Q: What is the target, and what is the starting design?

A: The target is a bacterial sulfurtransferase of the TusA family: MSSKDQTDSVKTAPSPSVEAATLVPDVRLDAGLSGCGELTLLIFQAMKQLAPGQTLEVLAYDLAASVDIPAWCRQTRNSLLITDLATRPQRFVIQKQR

The starting design is a 93-residue minibinder: QTKFYEISLIKFPRFLIRFIRENAKGKNKFVRVNPGRPEYIDGLRSLDSFKKVLKELKEIVKEIKDDLDEDVKEQIEAFFAIFDEKLRILLNQ

This is the structural model for those sequences.
């Protein structure tokens, strides 16, 4: 078997790509006081409008959002990029996977 | 925050049953819920009742899952995950 070494004689190849920072959400959902299941239903419906990689900002006045939204993201395998519980409304940014 | 979790847990069975009825395909009229059962009426009062209702709701979903689109099934699983998380929080008090 021939010992063909490779390949890349260029040792200064460009660095691996860095994922671009998401600065502005693609869609914003003001969920108001929605809770009792309605909050994640609104998120479910809004996420249908997104392509994989796009982001949804959710503003929620229901204090249970801090439980509901992370649980929703875990179960649906979407990424929860930002959780800001110190503001009113609370702010969440979700990135759609696939 | 605890008060909101309790309200959510109490109303969850009727909310889920309504969501299923609205989103299941046209042969779903065989999903049967006795409206007089205490477990499905606002004001459920015991942990054993919540656990029993949760088990029954999971069996209903299993029976009808072929009548549900995949995204609807995924959202139903999310409702169950949220319910379990809130119940776990209450039980850790």
């Amino acid at each position: 078997m021939s010992s063909k070494d490779q390949t890349d004689s260029v040792k200064t190849a460009p660095s691996p790509s860095v994922e671009a920072a998401t600065l502005v959400p693609d869609v914003r959902l003001d969920a108001g006081l929605s809770g009792c299941g309605e909050l994640t239903l609104l998120i479910f419906q809004a996420m249908k409008q997104l392509a994989p990689g796009q982001t949804l900002e959710v503003l929620a006045y229901d204090l249970a959002a801090s439980v509901d939204i992370p649980a929703w993201c875990r179960q649906t395998r979407n990424s929860l990029l930002i959780t800001d519980l110190a503001t009113r409304p609370q702010r969440f940014v979700i990135q759609k996977q696939r | 925050q605890t008060k909101f979790y309790e309200i959510s847990l109490i109303k969850f069975p009727r909310f889920l049953i309504r969501f299923i009825r609205e989103n299941a395909k046209g042969k779903n009229k065989f999903v049967r819920v006795n409206p007089g059962r205490p477990e499905y009426i606002d004001g459920l009062r015991s942990l054993d009742s919540f656990k029993k209702v949760l088990k029954e709701l999971k069996e209903i979903v299993k029976e009808i899952k072929d009548d549900l689109d995949e995204d609807v099934k995924e959202q139903i699983e999310a409702f169950f995950a949220i319910f379990d998380e809130k119940l776990r929080i209450l039980l850790n008090q």

All structures and effects on binding described here are computer predictions, not laboratory measurements.

Q: How does the binder sit?

A: It rests its first and fifth helices on a mostly helical surface. From the first, Tyr5 touches target Ala64 and Val67, while Lys11, Phe15 and Phe19 meet target Cys36, Gly37 and Leu41. The fifth runs from Asp71, paired with target Lys48, to Ile89, against target Val67. Each edit is compared with the baseline, meaning the best design so far.

Q: Binder Lys11 lies against Cys36 in a target loop. Does the K11R variant retain less affinity than the baseline?

A: No, it is predicted to retain about the same. The arginine only grazes Cys36. It keeps the positive charge, and the lysine's contact probably contributes little.

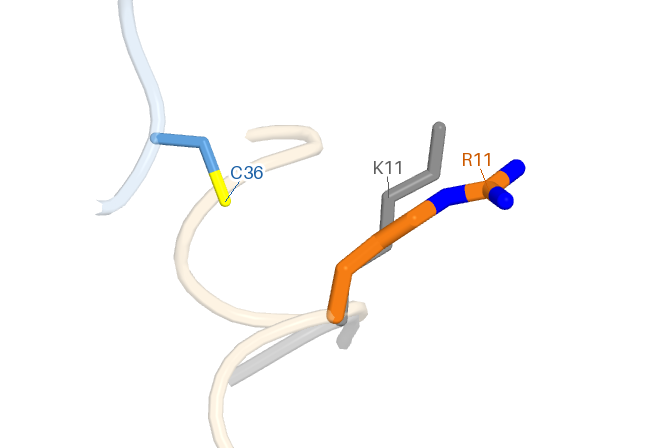
K11R beside target Cys36, with the old side chain in gray, the new one in orange and target residues in blue. These views use one predicted model apiece and draw its polar contacts as dashes; a bond that most other predictions lack is treated as absent in the text.

Q: Binder Phe15 covers target Gly37. Is F15Y a good or a bad idea for binding?

A: Neither, really. Predicted binding holds steady. The tyrosine touches target Cys36, Gly37 and Glu38 and hydrogen bonds to Glu38. That bond may merely replace ones both groups would make with water.

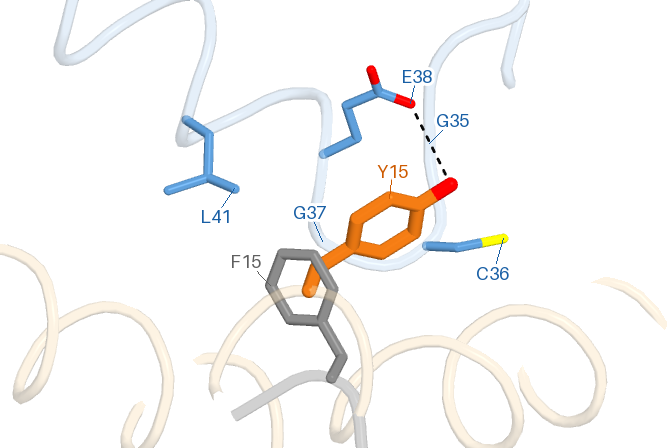
F15Y with target Gly35, Cys36, Gly37, Glu38 and Leu41.

Q: Binder Glu77 leans on target Gln75. Briefly: E77A and binding?

A: No appreciable effect is predicted. Alanine hardly reaches target Gln75, which suggests that the longer side chain's contact is dispensable.

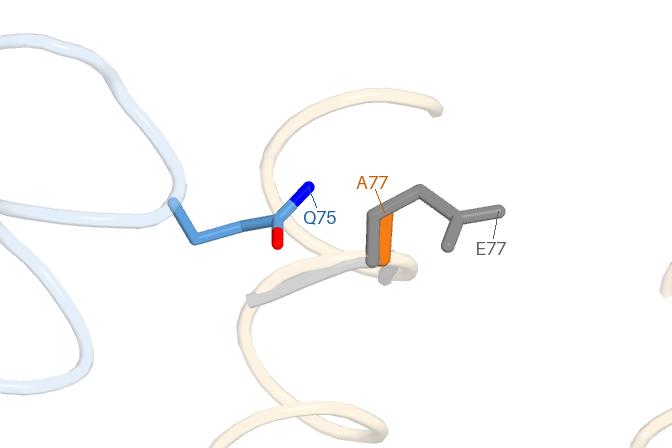
E77A next to target Gln75.

Q: E77Q replaces the same acid, still against target Gln75, with an amide. Claim: this variant and the baseline bind about equally. True or false?

A: True, as modelled. Glutamine keeps the contact, so the negative charge seems unimportant here.

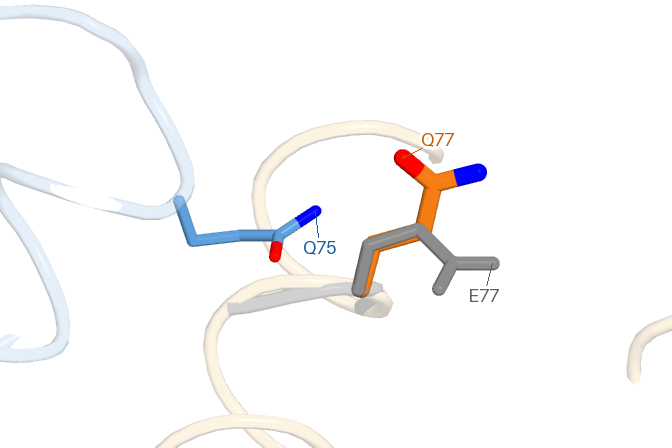
E77Q next to target Gln75.

Q: E77K reverses the charge beside target Gln75. Should that variant be considered a downgrade?

A: No, it is predicted to be a lateral move. Lysine also rests on target Gln75. With acidic, neutral and basic side chains performing alike, position 77 appears to be peripheral. The baseline keeps its glutamate.

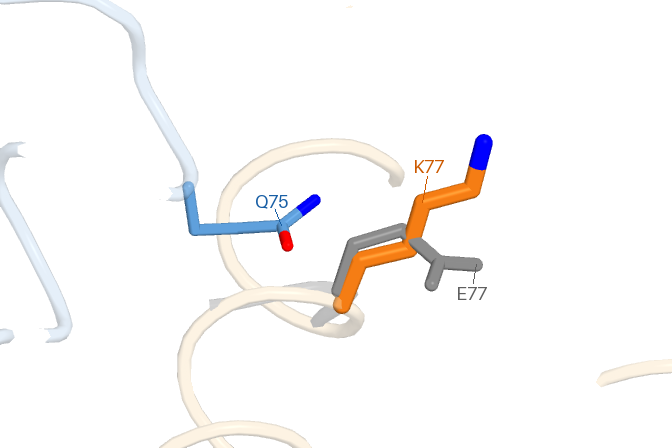
E77K next to target Gln75.

Q: Binder Ile89 sits against target Val67. What verdict would you give I89L?

A: Neutral; computed binding is flat. Leucine still meets Val67, although binder Lys11 loses touch with target Cys36. The two hydrophobic side chains are the same size and seem interchangeable here. The baseline is still the starting design.

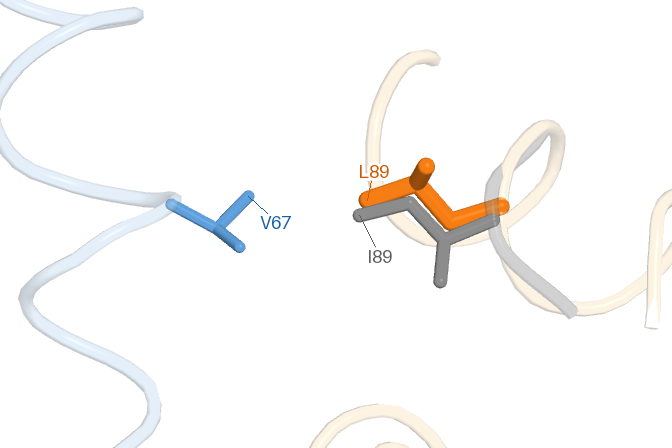
I89L with target Val67.

Q: Binder Glu74 touches target Thr76. Does the E74K variant retain less affinity than the baseline?

A: Yes, it is predicted to retain less, so Glu74 stays. The lysine still touches Thr76 and even hydrogen bonds to its backbone, so the contacts don't explain the drop. A positive charge may be unwelcome near the target's basic residues.

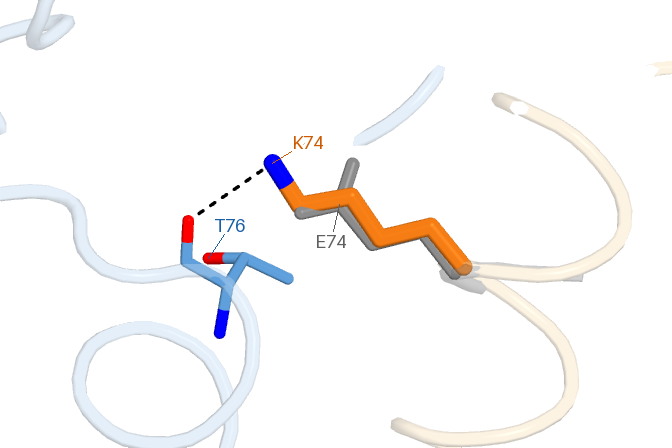
E74K with target Thr76.

Q: The binder's own Gln75 hydrogen bonds to target Thr40 and Trp72 and lies against Phe44. Q75L: good idea or bad idea?

A: Bad idea; predicted binding drops. Leucine keeps the Phe44 contact but cannot form those hydrogen bonds. Binder Phe79 now reaches target Thr40, while binder Glu74 and Ala78 lose contact with target Thr76 and Gln75, respectively. The likely cost is that polar target groups are left without their partner. The glutamine stays.

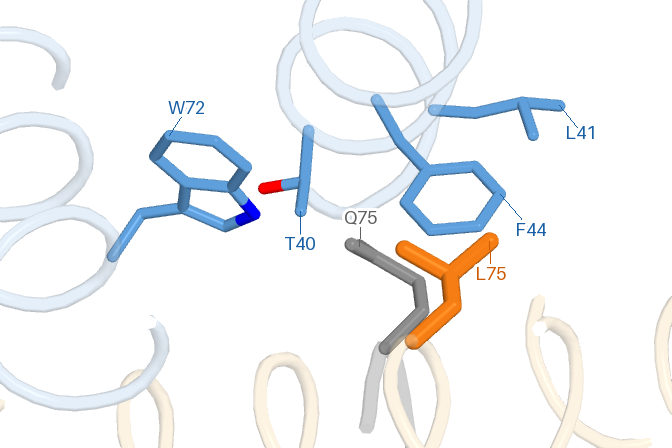
Q75L among target Thr40, Leu41, Phe44 and Trp72.

Q: Binder Lys86 forms a salt bridge with target Asp68. Briefly: K86Y and binding?

A: It improves predicted binding, and this variant becomes the baseline. Tyrosine hydrogen bonds to Asp68 and also packs against both that residue and target Val67. It probably succeeds by still giving the acid a partner while covering nonpolar surface with its ring.

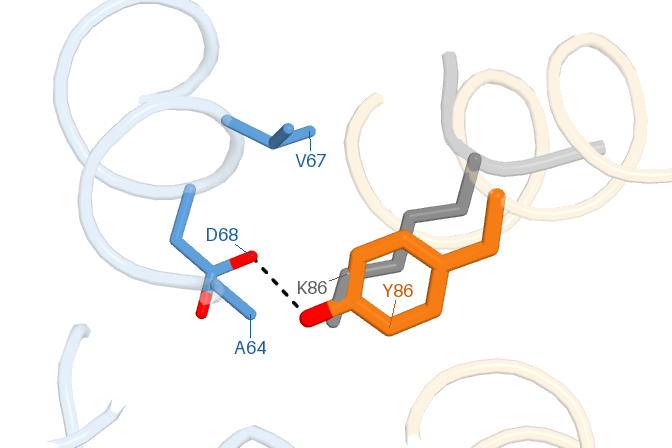
K86Y with target Ala64, Val67 and Asp68.

Q: With Tyr86 in place, binder Glu74 touches target Thr76 and forms a salt bridge with target Arg98. Claim: an E74K variant of this baseline binds about as well as the baseline itself. True or false?

A: False; the variant is predicted to bind worse and is set aside. The salt bridge is gone, and the lysine only brushes target Gln75 and Thr76. The same reversal has now hurt on two backgrounds, which suggests that this region prefers an acid to a base, whether or not a direct bridge forms.

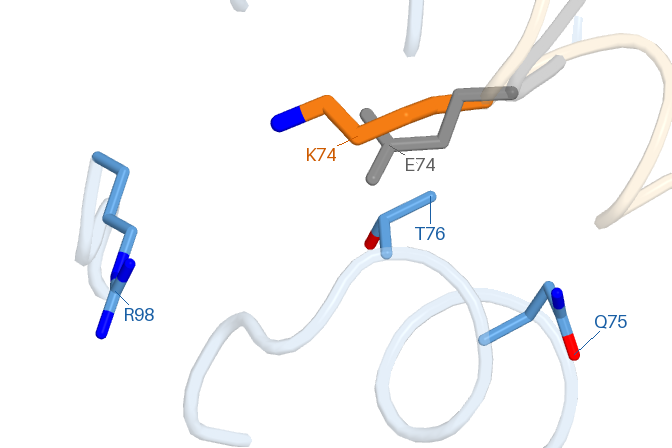
E74K with target Gln75, Thr76 and Arg98.

Q: In the current baseline, binder Phe15 spans target Gly37, Glu38 and Leu41. Is the F15A variant a downgrade?

A: No, the prediction is essentially level. Alanine touches only Gly37, while binder Tyr5 gains contact with target Ala64 and Val67, and binder Phe12 with target Cys36. Those contacts might compensate, but since tyrosine also made little difference, position 15 may simply be tolerant. Phe15 is kept.

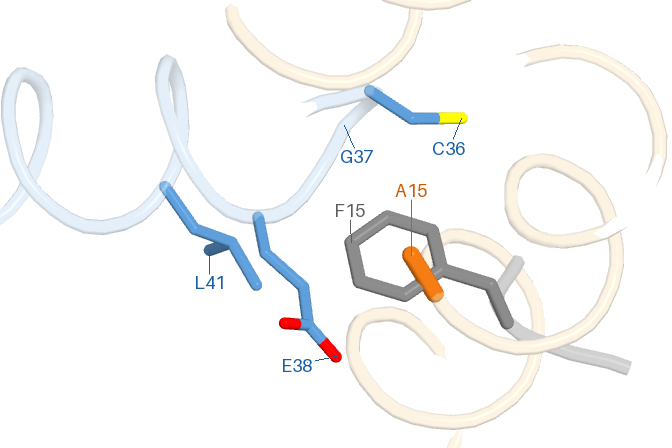
F15A with target Cys36, Gly37, Glu38 and Leu41.

Q: Binder Glu77, in the fifth helix, still rests on target Gln75. What is your verdict on E77P?

A: Unfavourable; predicted binding falls steeply. Proline scarcely touches target Gln75, and binder Gln75 loses its hydrogen bond to target Thr40. New contacts from binder Tyr5 to target Ala64 and Val67, and from binder Phe79 to Thr40, do not make up for the edit. Alanine gave up the same side-chain contact harmlessly, so the backbone is the likely problem: proline lacks the amide hydrogen a helix needs and tends to kink it.

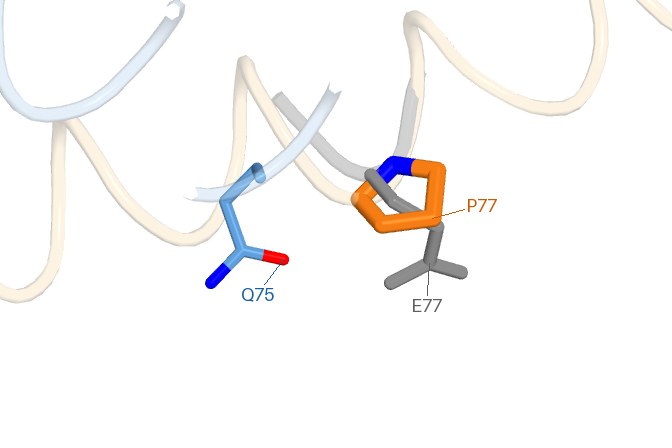
E77P next to target Gln75.

Q: Binder Ile82 packs against target Thr40 and Asp68. Does the I82T variant retain less affinity than the baseline?

A: Yes, far less in the prediction. Threonine makes only glancing contact with either residue, although binder Phe79 picks up target Leu41 and binder Tyr86 picks up target Cys36. A smaller, polar side chain probably leaves the middle of the interface underfilled. Ile82 stays.

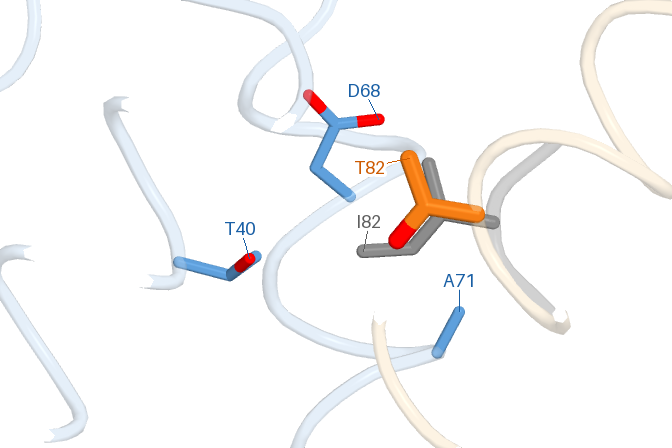
I82T with target Thr40, Asp68 and Ala71.

Q: Binder Ala78 sits against target Trp72 and Gln75. Is A78I a good or a bad idea?

A: Good idea; predicted affinity rises, and the variant becomes the baseline, carrying Tyr86 along. Isoleucine contacts target Phe44, Gln75 and Thr76, and the binder shifts on the target. In the first helix, Phe4 and Tyr5 gain contact with target Val67, and Ser8 hydrogen bonds to target Asp68. In the fifth, Asp71 leaves target Phe44, Glu74 leaves target Thr76, and Gln75 loses its bond to target Thr40.

The larger hydrophobic side chain plausibly fills space beside Phe44, though its own contribution can't be separated from that of the new pose.

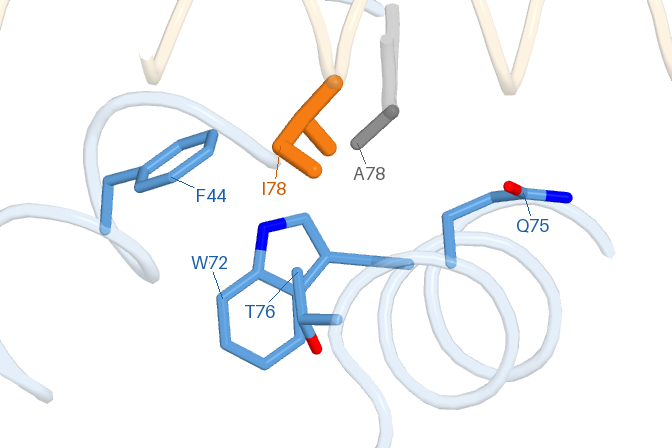
A78I among target Phe44, Trp72, Gln75 and Thr76.

Q: In this pose, binder Lys11 still touches target Cys36. Briefly: K11R and binding?

A: Again, no real effect is predicted, and the lysine stays. This time arginine keeps the Cys36 contact and adds a salt bridge to target Asp62. A charge pair on a loop may be too exposed to water to add much.

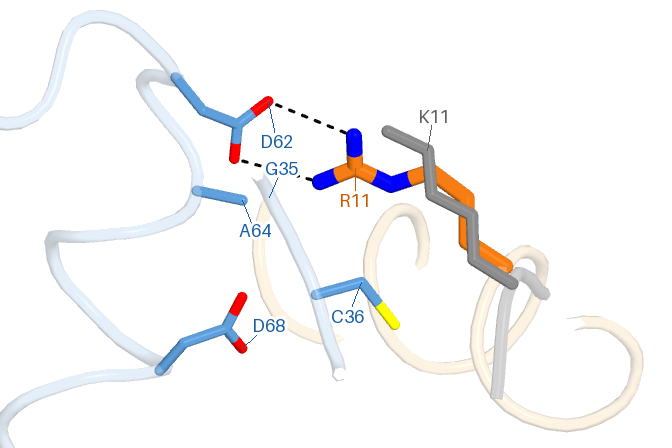
K11R with target Gly35, Cys36, Asp62, Ala64 and Asp68.

Q: Binder Glu85 forms a salt bridge with target Arg74 and a hydrogen bond with target Gln75. Claim: the E85Q variant and the baseline bind about equally. True or false?

A: False; the variant is predicted to bind far worse. Glutamine loses both interactions and rests on target Val67 instead. The pose shifts, taking binder Phe4 and Tyr5 off Val67 and breaking the bond from binder Ser8 to target Asp68. Binder Phe19 and Asp71 now touch target Phe44, and binder Gln75 regains its bond to target Thr40.

Since glutamine is nearly the same shape as glutamate, the charge pair with Arg74 probably anchors this pose.

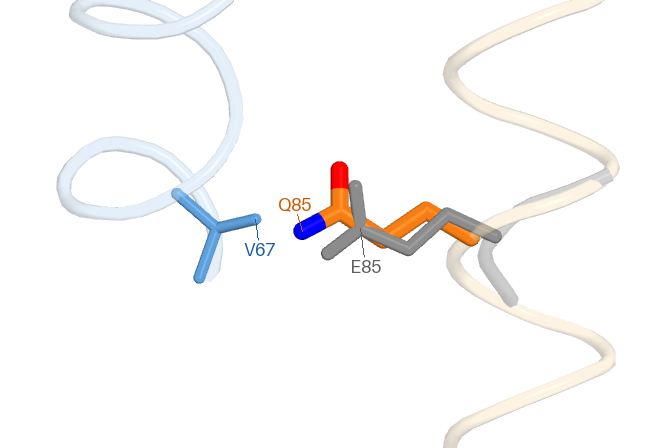
E85Q with target Val67, the old binder laid onto the new pose.

Q: Which design is best overall?

A: The one carrying K86Y and A78I. It is predicted to bind far better than the starting design, and its interface is modelled with confidence. Its sequence is: QTKFYEISLIKFPRFLIRFIRENAKGKNKFVRVNPGRPEYIDGLRSLDSFKKVLKELKEIVKEIKDDLDEDVKEQIEIFFAIFDEYLRILLNQ

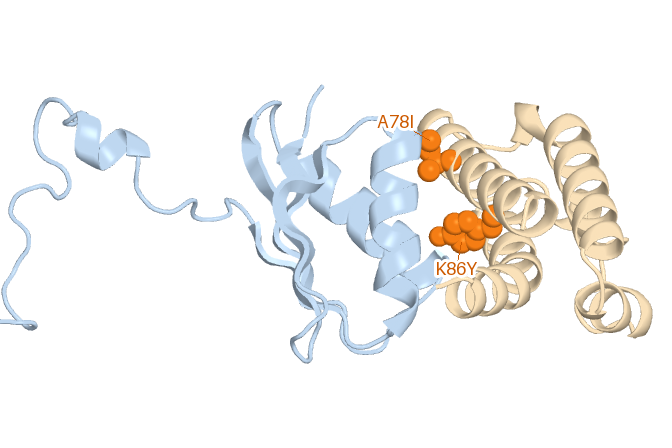
The whole final complex, with the target in pale blue, the binder in pale orange and the side chains that differ from the start as orange spheres.

Q: What does this target want from a binder?

A: The predictions favor an unbroken fifth helix with substantial hydrophobic side chains at its center. In the best design, binder Ile78 meets target Phe44, Gln75 and Thr76, and binder Ile82 meets target Ala71, Trp72 and Gln75. At position 86 they favor a ring that can also hydrogen bond: tyrosine packs on target Val67 and Ala71 and bonds to the Asp68 side chain and the nearby backbone.

Around that core, they favor an acid at binder position 85, facing target Arg74. Glutamate over lysine at binder position 74 and glutamine over leucine at 75 are also preferred, though both comparisons precede the shift that comes with Ile78.

The first helix adds contacts along target Cys36 to Leu41 and around Val67, but binder positions 11 and 15 tolerate the edits tried, as does 89 in the fifth helix. Position 77 accepts alanine or either charge, but not proline. Beyond that proline, the costliest predicted edits, and the main ones to avoid, are a small polar residue at 82 and removal of the charge at 85.